# Substitutions in a nanobody designed against an XRE family transcriptional regulator

The target is an XRE family transcriptional regulator with the sequence: MDKDLAHRNILSRFYQALDDLIAKKIIRGVNTYCRLYGIDRRNLTKQREDLSRSIFDVSWLVPLVSVYNISATWLLTGTGEMYT

The starting nanobody, numbered sequentially rather than by an antibody scheme, is: QVQLVESGGGVVQPGRSLRLSCAASGSVSSIAIMGWYRQAPGKQRELVASILVLVGSTNYADSVKGRFTISRDNSKNTMYLQMNSLKPEDTAVYYCYAHLRGGPTYDDDGGGAYWGQGTQVTVSS

Backbone model:
Amino acid sequence: MDKDLAHRNILSRFYQALDDLIAKKIIRGVNTYCRLYGIDRRNLTKQREDLSRSIFDVSWLVPLVSVYNISATWLLTGTGEMYT
Amino acid sequence: QVQLVESGGGVVQPGRSLRLSCAASGSVSSIAIMGWYRQAPGKQRELVASILVLVGSTNYADSVKGRFTISRDNSKNTMYLQMNSLKPEDTAVYYCYAHLRGGPTYDDDGGGAYWGQGTQVTVSS
């Protein structure tokens, strides 16, 4: 498995899910997610600018699954529906 | 659909402790986040602490880290805020809140949340 590609694809889906939540008005913006779940906004922004960076914390995924019904299978593999 | 009832507020001297409780009823299986906001006179409401119900992860405002502890008793659908080393700056009405799974979670105005009635905490000599 190309580990760099898997890393980038998981992060790409993370940001896609955030953007979709904003589009659906479930959260007002990225800052809402960061404040609610204790994430450093600067790190989240830097990781988005270069998906190959290792600033990402796996705990950033947890609220997507536990609060917003984003599929863990879809996040990790890209298969199935985005929402459960 | 969710009702929240706070208790445990009061008047205490600086340096003392209080424990707030929030009992949830109704559609409690749909709750994804519980927590506490506070509002002092003339100030905006601010998030104090929150807990993700499913995984138990917590988040705290910087001003309360190390002094306040949020916890939840899943069997009783009750959330607690242990407030130690209280300061006059902690004086506020404290509101329990809950967000449902999949619903709006607005941290600026509390949109999408269910709220308790509030309980007054006064820290004064």

All structures and binding effects described here are computed predictions, not measurements.

## 1. A32P/G102I

In the starting binder, A32 of CDR1 rests against target V67, and G102 of CDR3 forms a backbone-to-backbone hydrogen bond with the same residue. A32P/G102I is likely a large setback, so the starting sequence remains the working design. The mutant cannot be placed reliably on the target. Proline restricts the backbone and isoleucine adds bulk where there was no side chain, so either could disturb the fit around target V67.

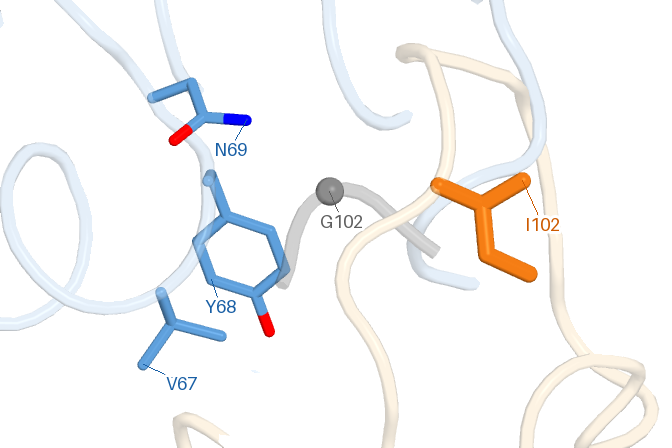
G102I is overlaid on the earlier pose near target V67, Y68 and N69, with the old residue in gray, the new in orange and the target's residues in blue. Here and below, any dashes link polar atoms that lie close in one sampled model; some don't hold up in repeat predictions, and the text doesn't count them.

## 2. I33S/T105Q

Binder I33 packs against target Y37 and V67, while binder T105 pairs its backbone with that of target I26 and both touches and hydrogen-bonds to target Y68. The binder bearing I33S/T105Q is predicted to fall far short of the working design and is dropped. No dependable complex emerges. Serine probably gives up nonpolar packing, and glutamine may be too long and polar for the space threonine occupies.

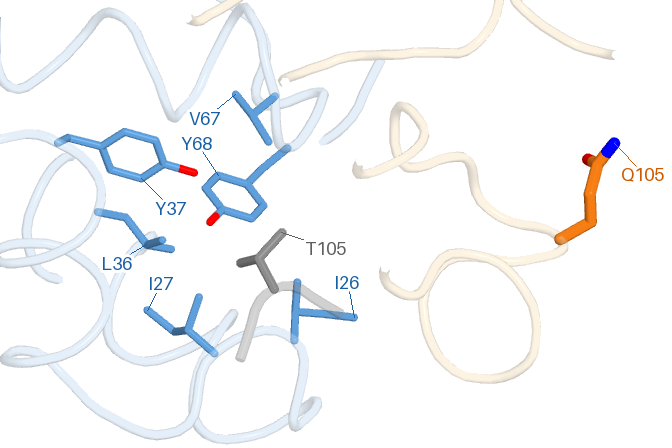
T105Q is overlaid on the earlier pose among target I26, I27, L36 and Y68.

## 3. G103S/D107S

Binder G103 only grazes target I26 and Y68, whereas binder D107 lies against target T32 and L36 and forms a salt bridge with target R35. With G103S/D107S, the complex is predicted to form less readily, and the working design stands. S103 remains as peripheral as the glycine, S107 keeps only a faint contact with target T32, and binder D108 no longer packs against target R28. Losing the aspartate's charge pairing and packing is a plausible cause, though S103 may also constrain the loop.

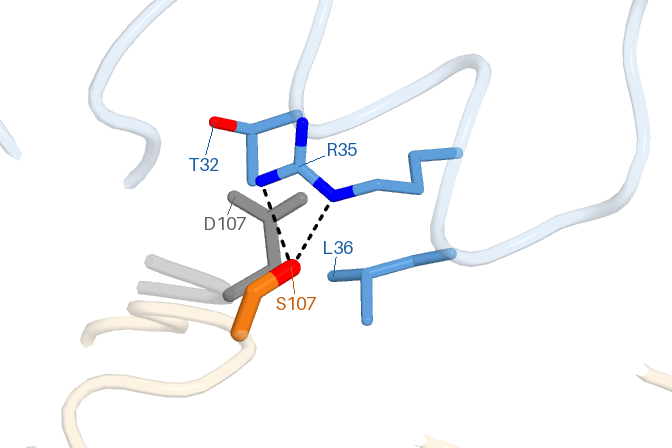
D107S is shown beside target T32, R35 and L36.

## 4. R101Y/T105N

Binder R101 hydrogen-bonds to the backbone of target S66 and leans on target N69, while binder T105 engages target I26 and Y68. R101Y/T105N is likely a severe setback and is not kept. Its binding mode is too uncertain to interpret. A rigid ring may be unable to follow arginine's path, and asparagine lacks the methyl group that threonine offers for packing.

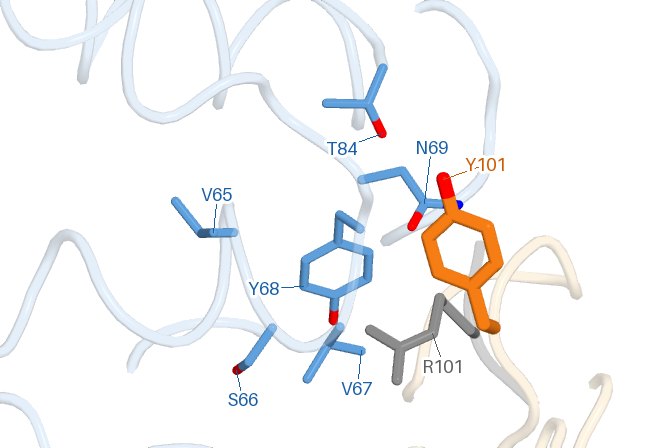
R101Y is overlaid on the earlier pose near target S66, V67, Y68 and N69.

## 5. N59L/R101L

Both original side chains hydrogen-bond to the target's backbone, binder N59 at R35 and L36 and binder R101 at S66. The binder bearing N59L/R101L is expected to underperform the working design by a wide margin and is set aside. The prediction finds no convincing placement for it. Leucine's side chain cannot form hydrogen bonds, which could be costly at either position.

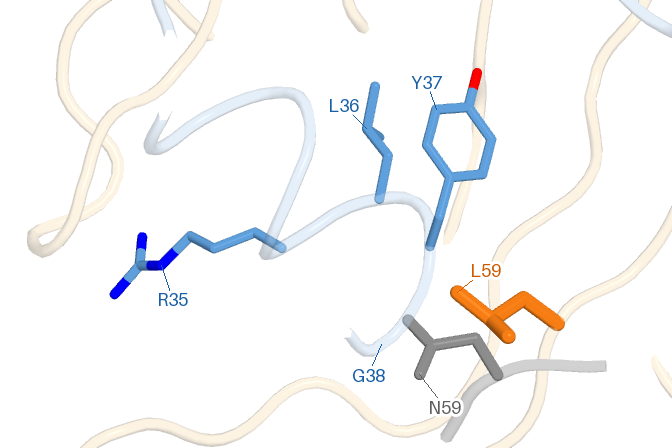
N59L is shown with target R35, L36, Y37 and G38.

## 6. L52I/P104R

Binder L52, in CDR2, contacts target Y37, and binder P104, in CDR3, just brushes target K25 and I26. With L52I/P104R, the complex is predicted to form more readily, and this mutant becomes the working design. I52 retains target Y37 and also reaches P63 and V67, while R104 stays marginal. Branching closer to the backbone seems to suit this hydrophobic patch, although removal of the proline may contribute too.

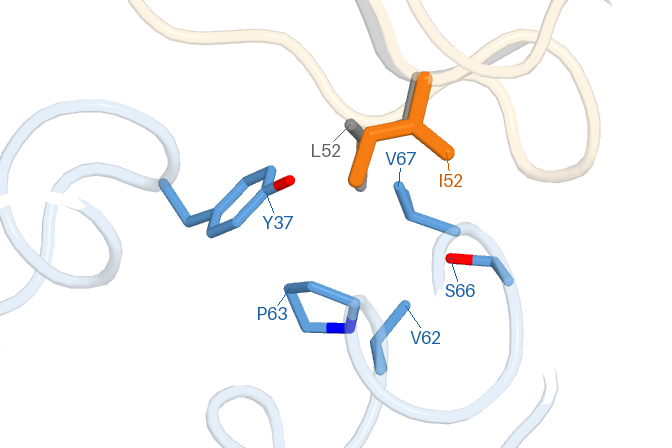
L52I is shown among target Y37, V62, P63, S66 and V67.

## 7. I33L/H99L

Binder I33 sits against target Y37 and V67, whereas H99, early in CDR3, has no consistent partner on the target. I33L/H99L is likely an improvement, and both substitutions are carried forward. L33 now packs against target L36 and Y37, and L99 meets target Y68.

Elsewhere, binder L47 gains contact with target L36, and binder S50 and T105 gain hydrogen bonds to the backbones of target L36 and I26, respectively. In exchange, the hydrogen bonds from binder T105 to target Y68 and from binder D107 to target T32 disappear, as does the packing of binder Y106 against target I26. Together, the leucines may cover the nonpolar surface well enough to outweigh these losses.

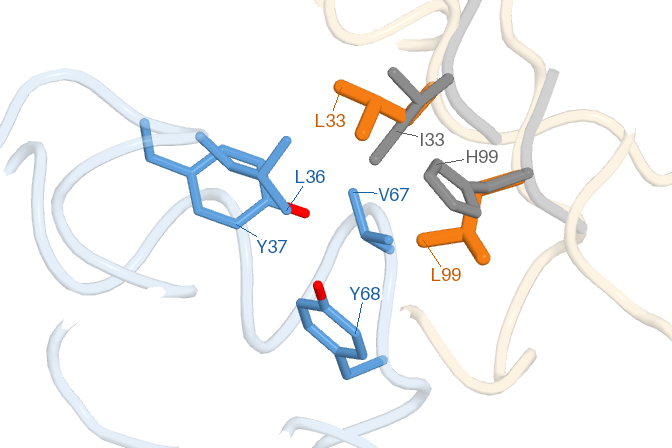
I33L and H99L are shown with target L36, Y37, V67 and Y68.

## 8. R104E/T105F

In the working design, R104 now lies along target K25 and I26, and T105 hydrogen-bonds to the backbone of target I26 while touching target Y68. The binder bearing R104E/T105F is predicted to perform far worse and is discarded. E104 touches only target I26. F105 preserves the backbone pairing but packs against target T32 and L36 instead of Y68, and binder Y106 loses target I27. The ring may be too large to settle beside target Y68, though the charge reversal could share the blame.

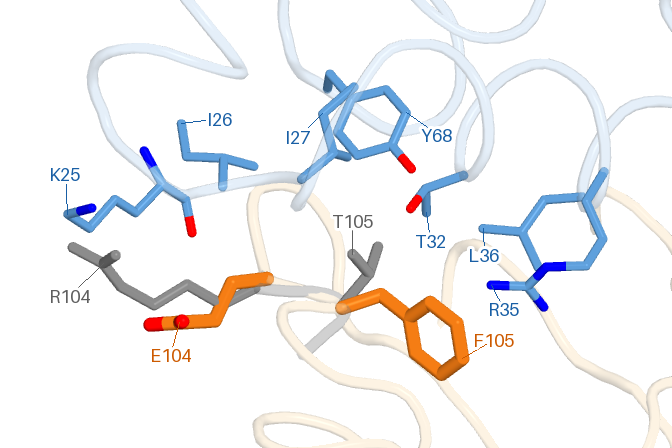
R104E and T105F are shown with target K25, I26, T32, L36 and Y68.

## 9. T105V/A113S

Binder T105 lies between the backbone of target I26 and the ring of target Y68, while A113, later in CDR3, makes no lasting contact. With T105V/A113S, the complex is expected to form more readily, and the working design takes on both. V105 keeps the backbone pairing with target I26 and nestles among target I27, T32, L36 and Y68, although binder Y106 gives up its packing against target K25, I27 and R28. Valine resembles threonine in shape but has a methyl in place of the hydroxyl, which probably suits this largely nonpolar pocket. S113 stays out of contact, but an indirect effect cannot be excluded.

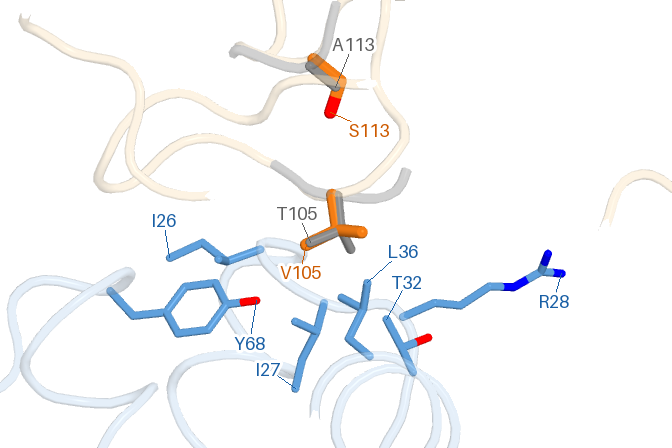
T105V and A113S are shown with target I26, I27, T32, L36 and Y68.

## 10. L54Y/R101Y

Binder L54 rests on target S66, and binder R101 on target N69. L54Y/R101Y is likely a setback and is not adopted. Y54 hardly reaches target S66, which binder V55 now contacts, and Y101 shifts to target V67. Binder L33 loses target Y37, binder L99 loses target Y68, and the backbone bond from binder G102 to target V67 breaks. Such scattered losses suggest that accommodating one or both rings displaces the neighboring loops.

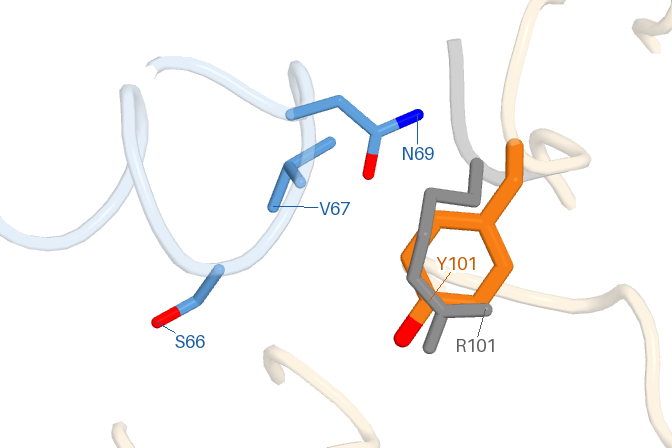
R101Y is shown beside target S66, V67 and N69.

## 11. L33V/Y106L

Binder L33 covers target L36 and Y37, while binder Y106 now only skims target T32 and L36. The binder bearing L33V/Y106L is predicted to trail far behind the working design, which is retained. V33 contacts target V67 instead, and L106 lightly touches target R28. Binder S50 loses its hydrogen bond to target L36, and binder L99 and V105 both leave target Y68. Valine may be too short at position 33, although Y106 could have a role in supporting the loop.

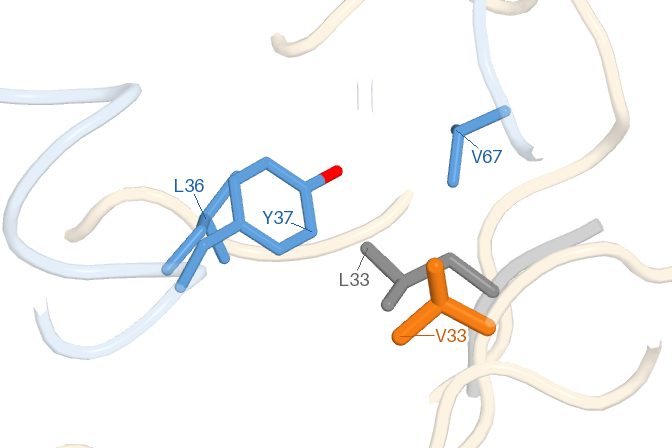
L33V is shown with target L36, Y37 and V67.

## 12. S57Y/L99F

Binder S57, in CDR2, has no stable contact with the target, and binder L99 packs against target Y68. With S57Y/L99F, the complex is predicted to form less readily, so neither is kept. Y57 reaches target V62, and F99 spans target V67 and Y68. However, binder N59 trades its hydrogen bond to target L36 for packing, binder V105 loses that same residue, and binder G102 no longer bonds to target V67. The added aromatic contact apparently does not repay the loss of bonds to the target's backbone.

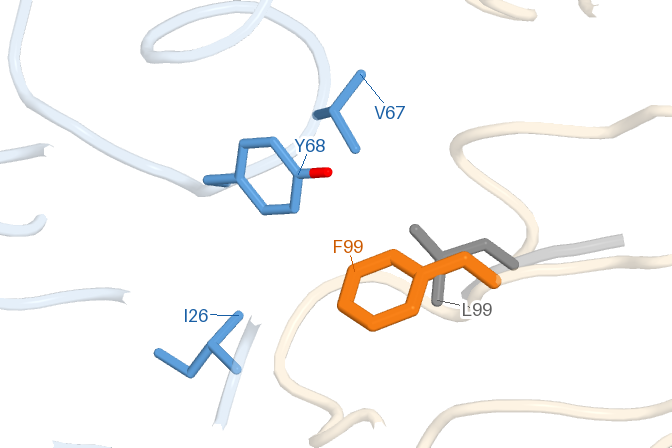
L99F is shown with target I26, V67 and Y68.

## 13. R101L/G103V

Binder R101 touches target N69, and binder G103 passes lightly over target I26 and Y68. R101L/G103V is likely a major setback, leaving the working design unchanged. Without a trustworthy bound structure, contacts cannot explain the result. The loop may need glycine's flexibility at 103, arginine's long polar side chain at 101, or both.

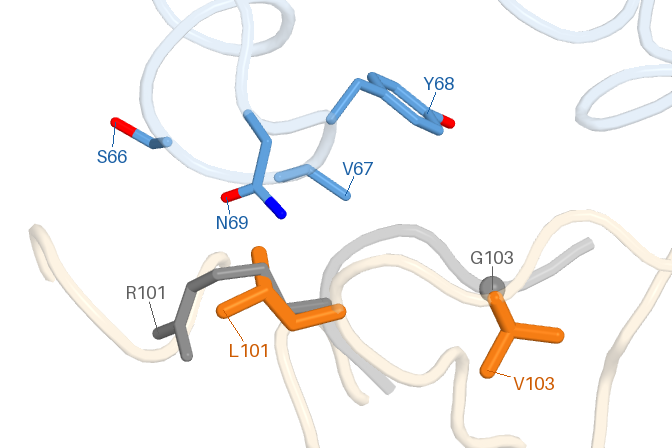
R101L and G103V are shown near target S66, V67, Y68 and N69.

## 14. L54E/R104Q

Binder L54 contacts target S66, and binder R104 contacts target I26. The binder bearing L54E/R104Q is predicted to perform much like the working design and does not replace it. E54 still packs against target S66 and adds a hydrogen bond to it, while Q104 stays on target I26. Both positions seem to accept flexible polar side chains, unless opposing effects cancel. The new hydrogen bond may merely offset the cost of taking water away from glutamate.

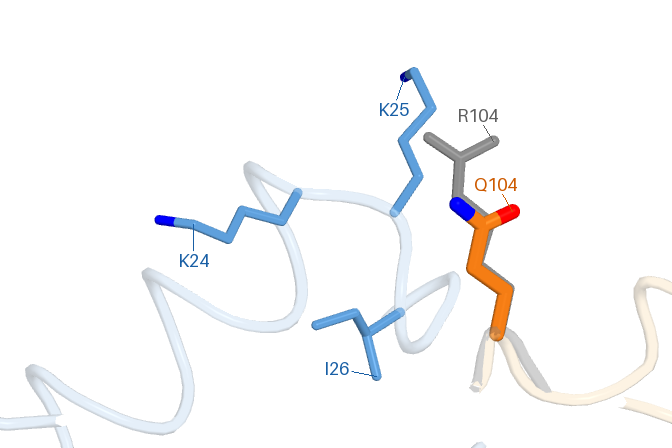
R104Q is shown beside target K24, K25 and I26.

## 15. I52H/G102Q

Binder I52 occupies the patch formed by target Y37, P63 and V67, and binder G102 bonds to the backbone of that valine. With I52H/G102Q, the complex is expected to form far less readily, and the mutant is rejected. No well-defined binding arrangement is found. Histidine may be too polar for the patch, and glutamine, like isoleucine earlier, may obstruct the close backbone approach at position 102.

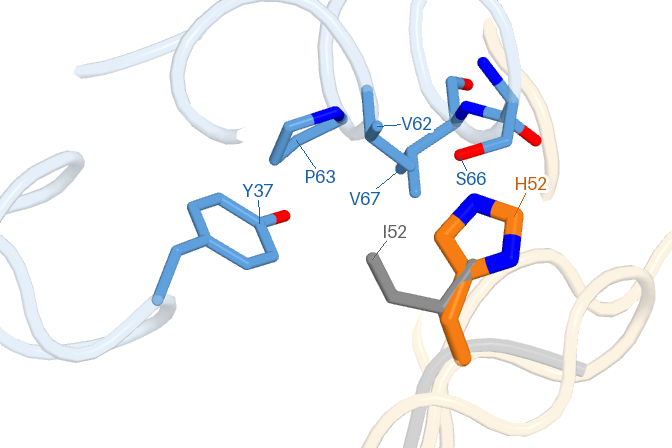
I52H is overlaid on the earlier pose among target Y37, V62, P63, S66 and V67.

## 16. I52L/V105T

These substitutions restore starting residues where binder I52 contacts target Y37, P63 and V67, and where binder V105 contacts target I27, T32, L36 and Y68. I52L/V105T is likely a large setback and is not carried forward. L52 touches only target Y37, and T105 hydrogen-bonds to the backbone of target I26 without valine's packing. Binder V55 and N59 gain target V62 and G38, respectively, but binder L54 and L99 lose target S66 and Y68. Since R104 and S113 are still present, the result suggests that I52, V105 or both matter in their own right.

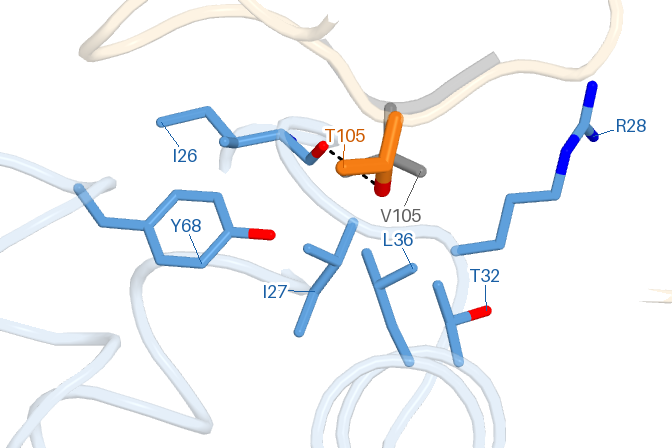
V105T is shown among target I26, I27, T32, L36 and Y68.

## The final design and what the target favors

The best design overall is mutant 9, which carries I33L/L52I/H99L/P104R/T105V/A113S and is predicted to bind far better than the starting nanobody.

Its sequence is: QVQLVESGGGVVQPGRSLRLSCAASGSVSSIALMGWYRQAPGKQRELVASIIVLVGSTNYADSVKGRFTISRDNSKNTMYLQMNSLKPEDTAVYYCYALLRGGRVYDDDGGGSYWGQGTQVTVSS

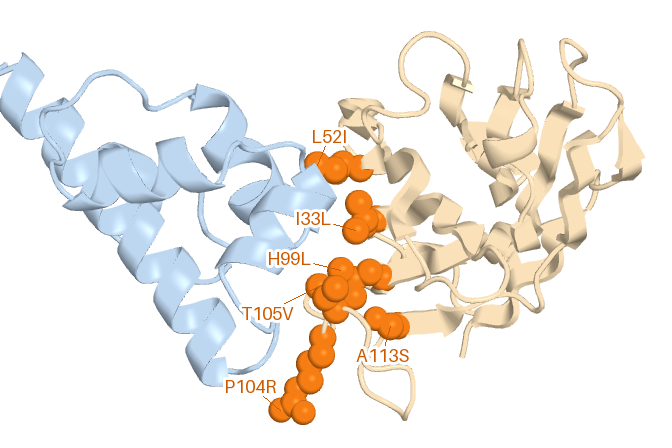
The whole final complex is shown with the target in pale blue, the binder in pale orange and the side chains that differ from the start as orange spheres.

The predictions favor medium-sized aliphatic side chains whose shapes match the target's hydrophobic surface. These are leucine at binder position 33 against target L36 and Y37, isoleucine at 52 against target Y37, P63 and V67, leucine at 99 against target Y68, and valine at 105 among target I27, T32, L36 and Y68. They also favor preserving hydrogen bonds to the target's backbone: from binder S50 to L36, from binder N59 to R35 and L36, and from the main chain of binder G102 and V105 to V67 and I26, respectively.

Binder positions 54 and 104 appear more tolerant, whereas R101, G102, G103 and D107 seem best retained. The predictions disfavor mutants that add aromatic bulk at binder positions 54, 57, 99, 101 or 105, shorten residue 33, or put polar side chains at 52 or 105. Because the substitutions come in pairs, each individual preference is an inference, but together they point to close nonpolar packing that leaves the backbone hydrogen bonds intact.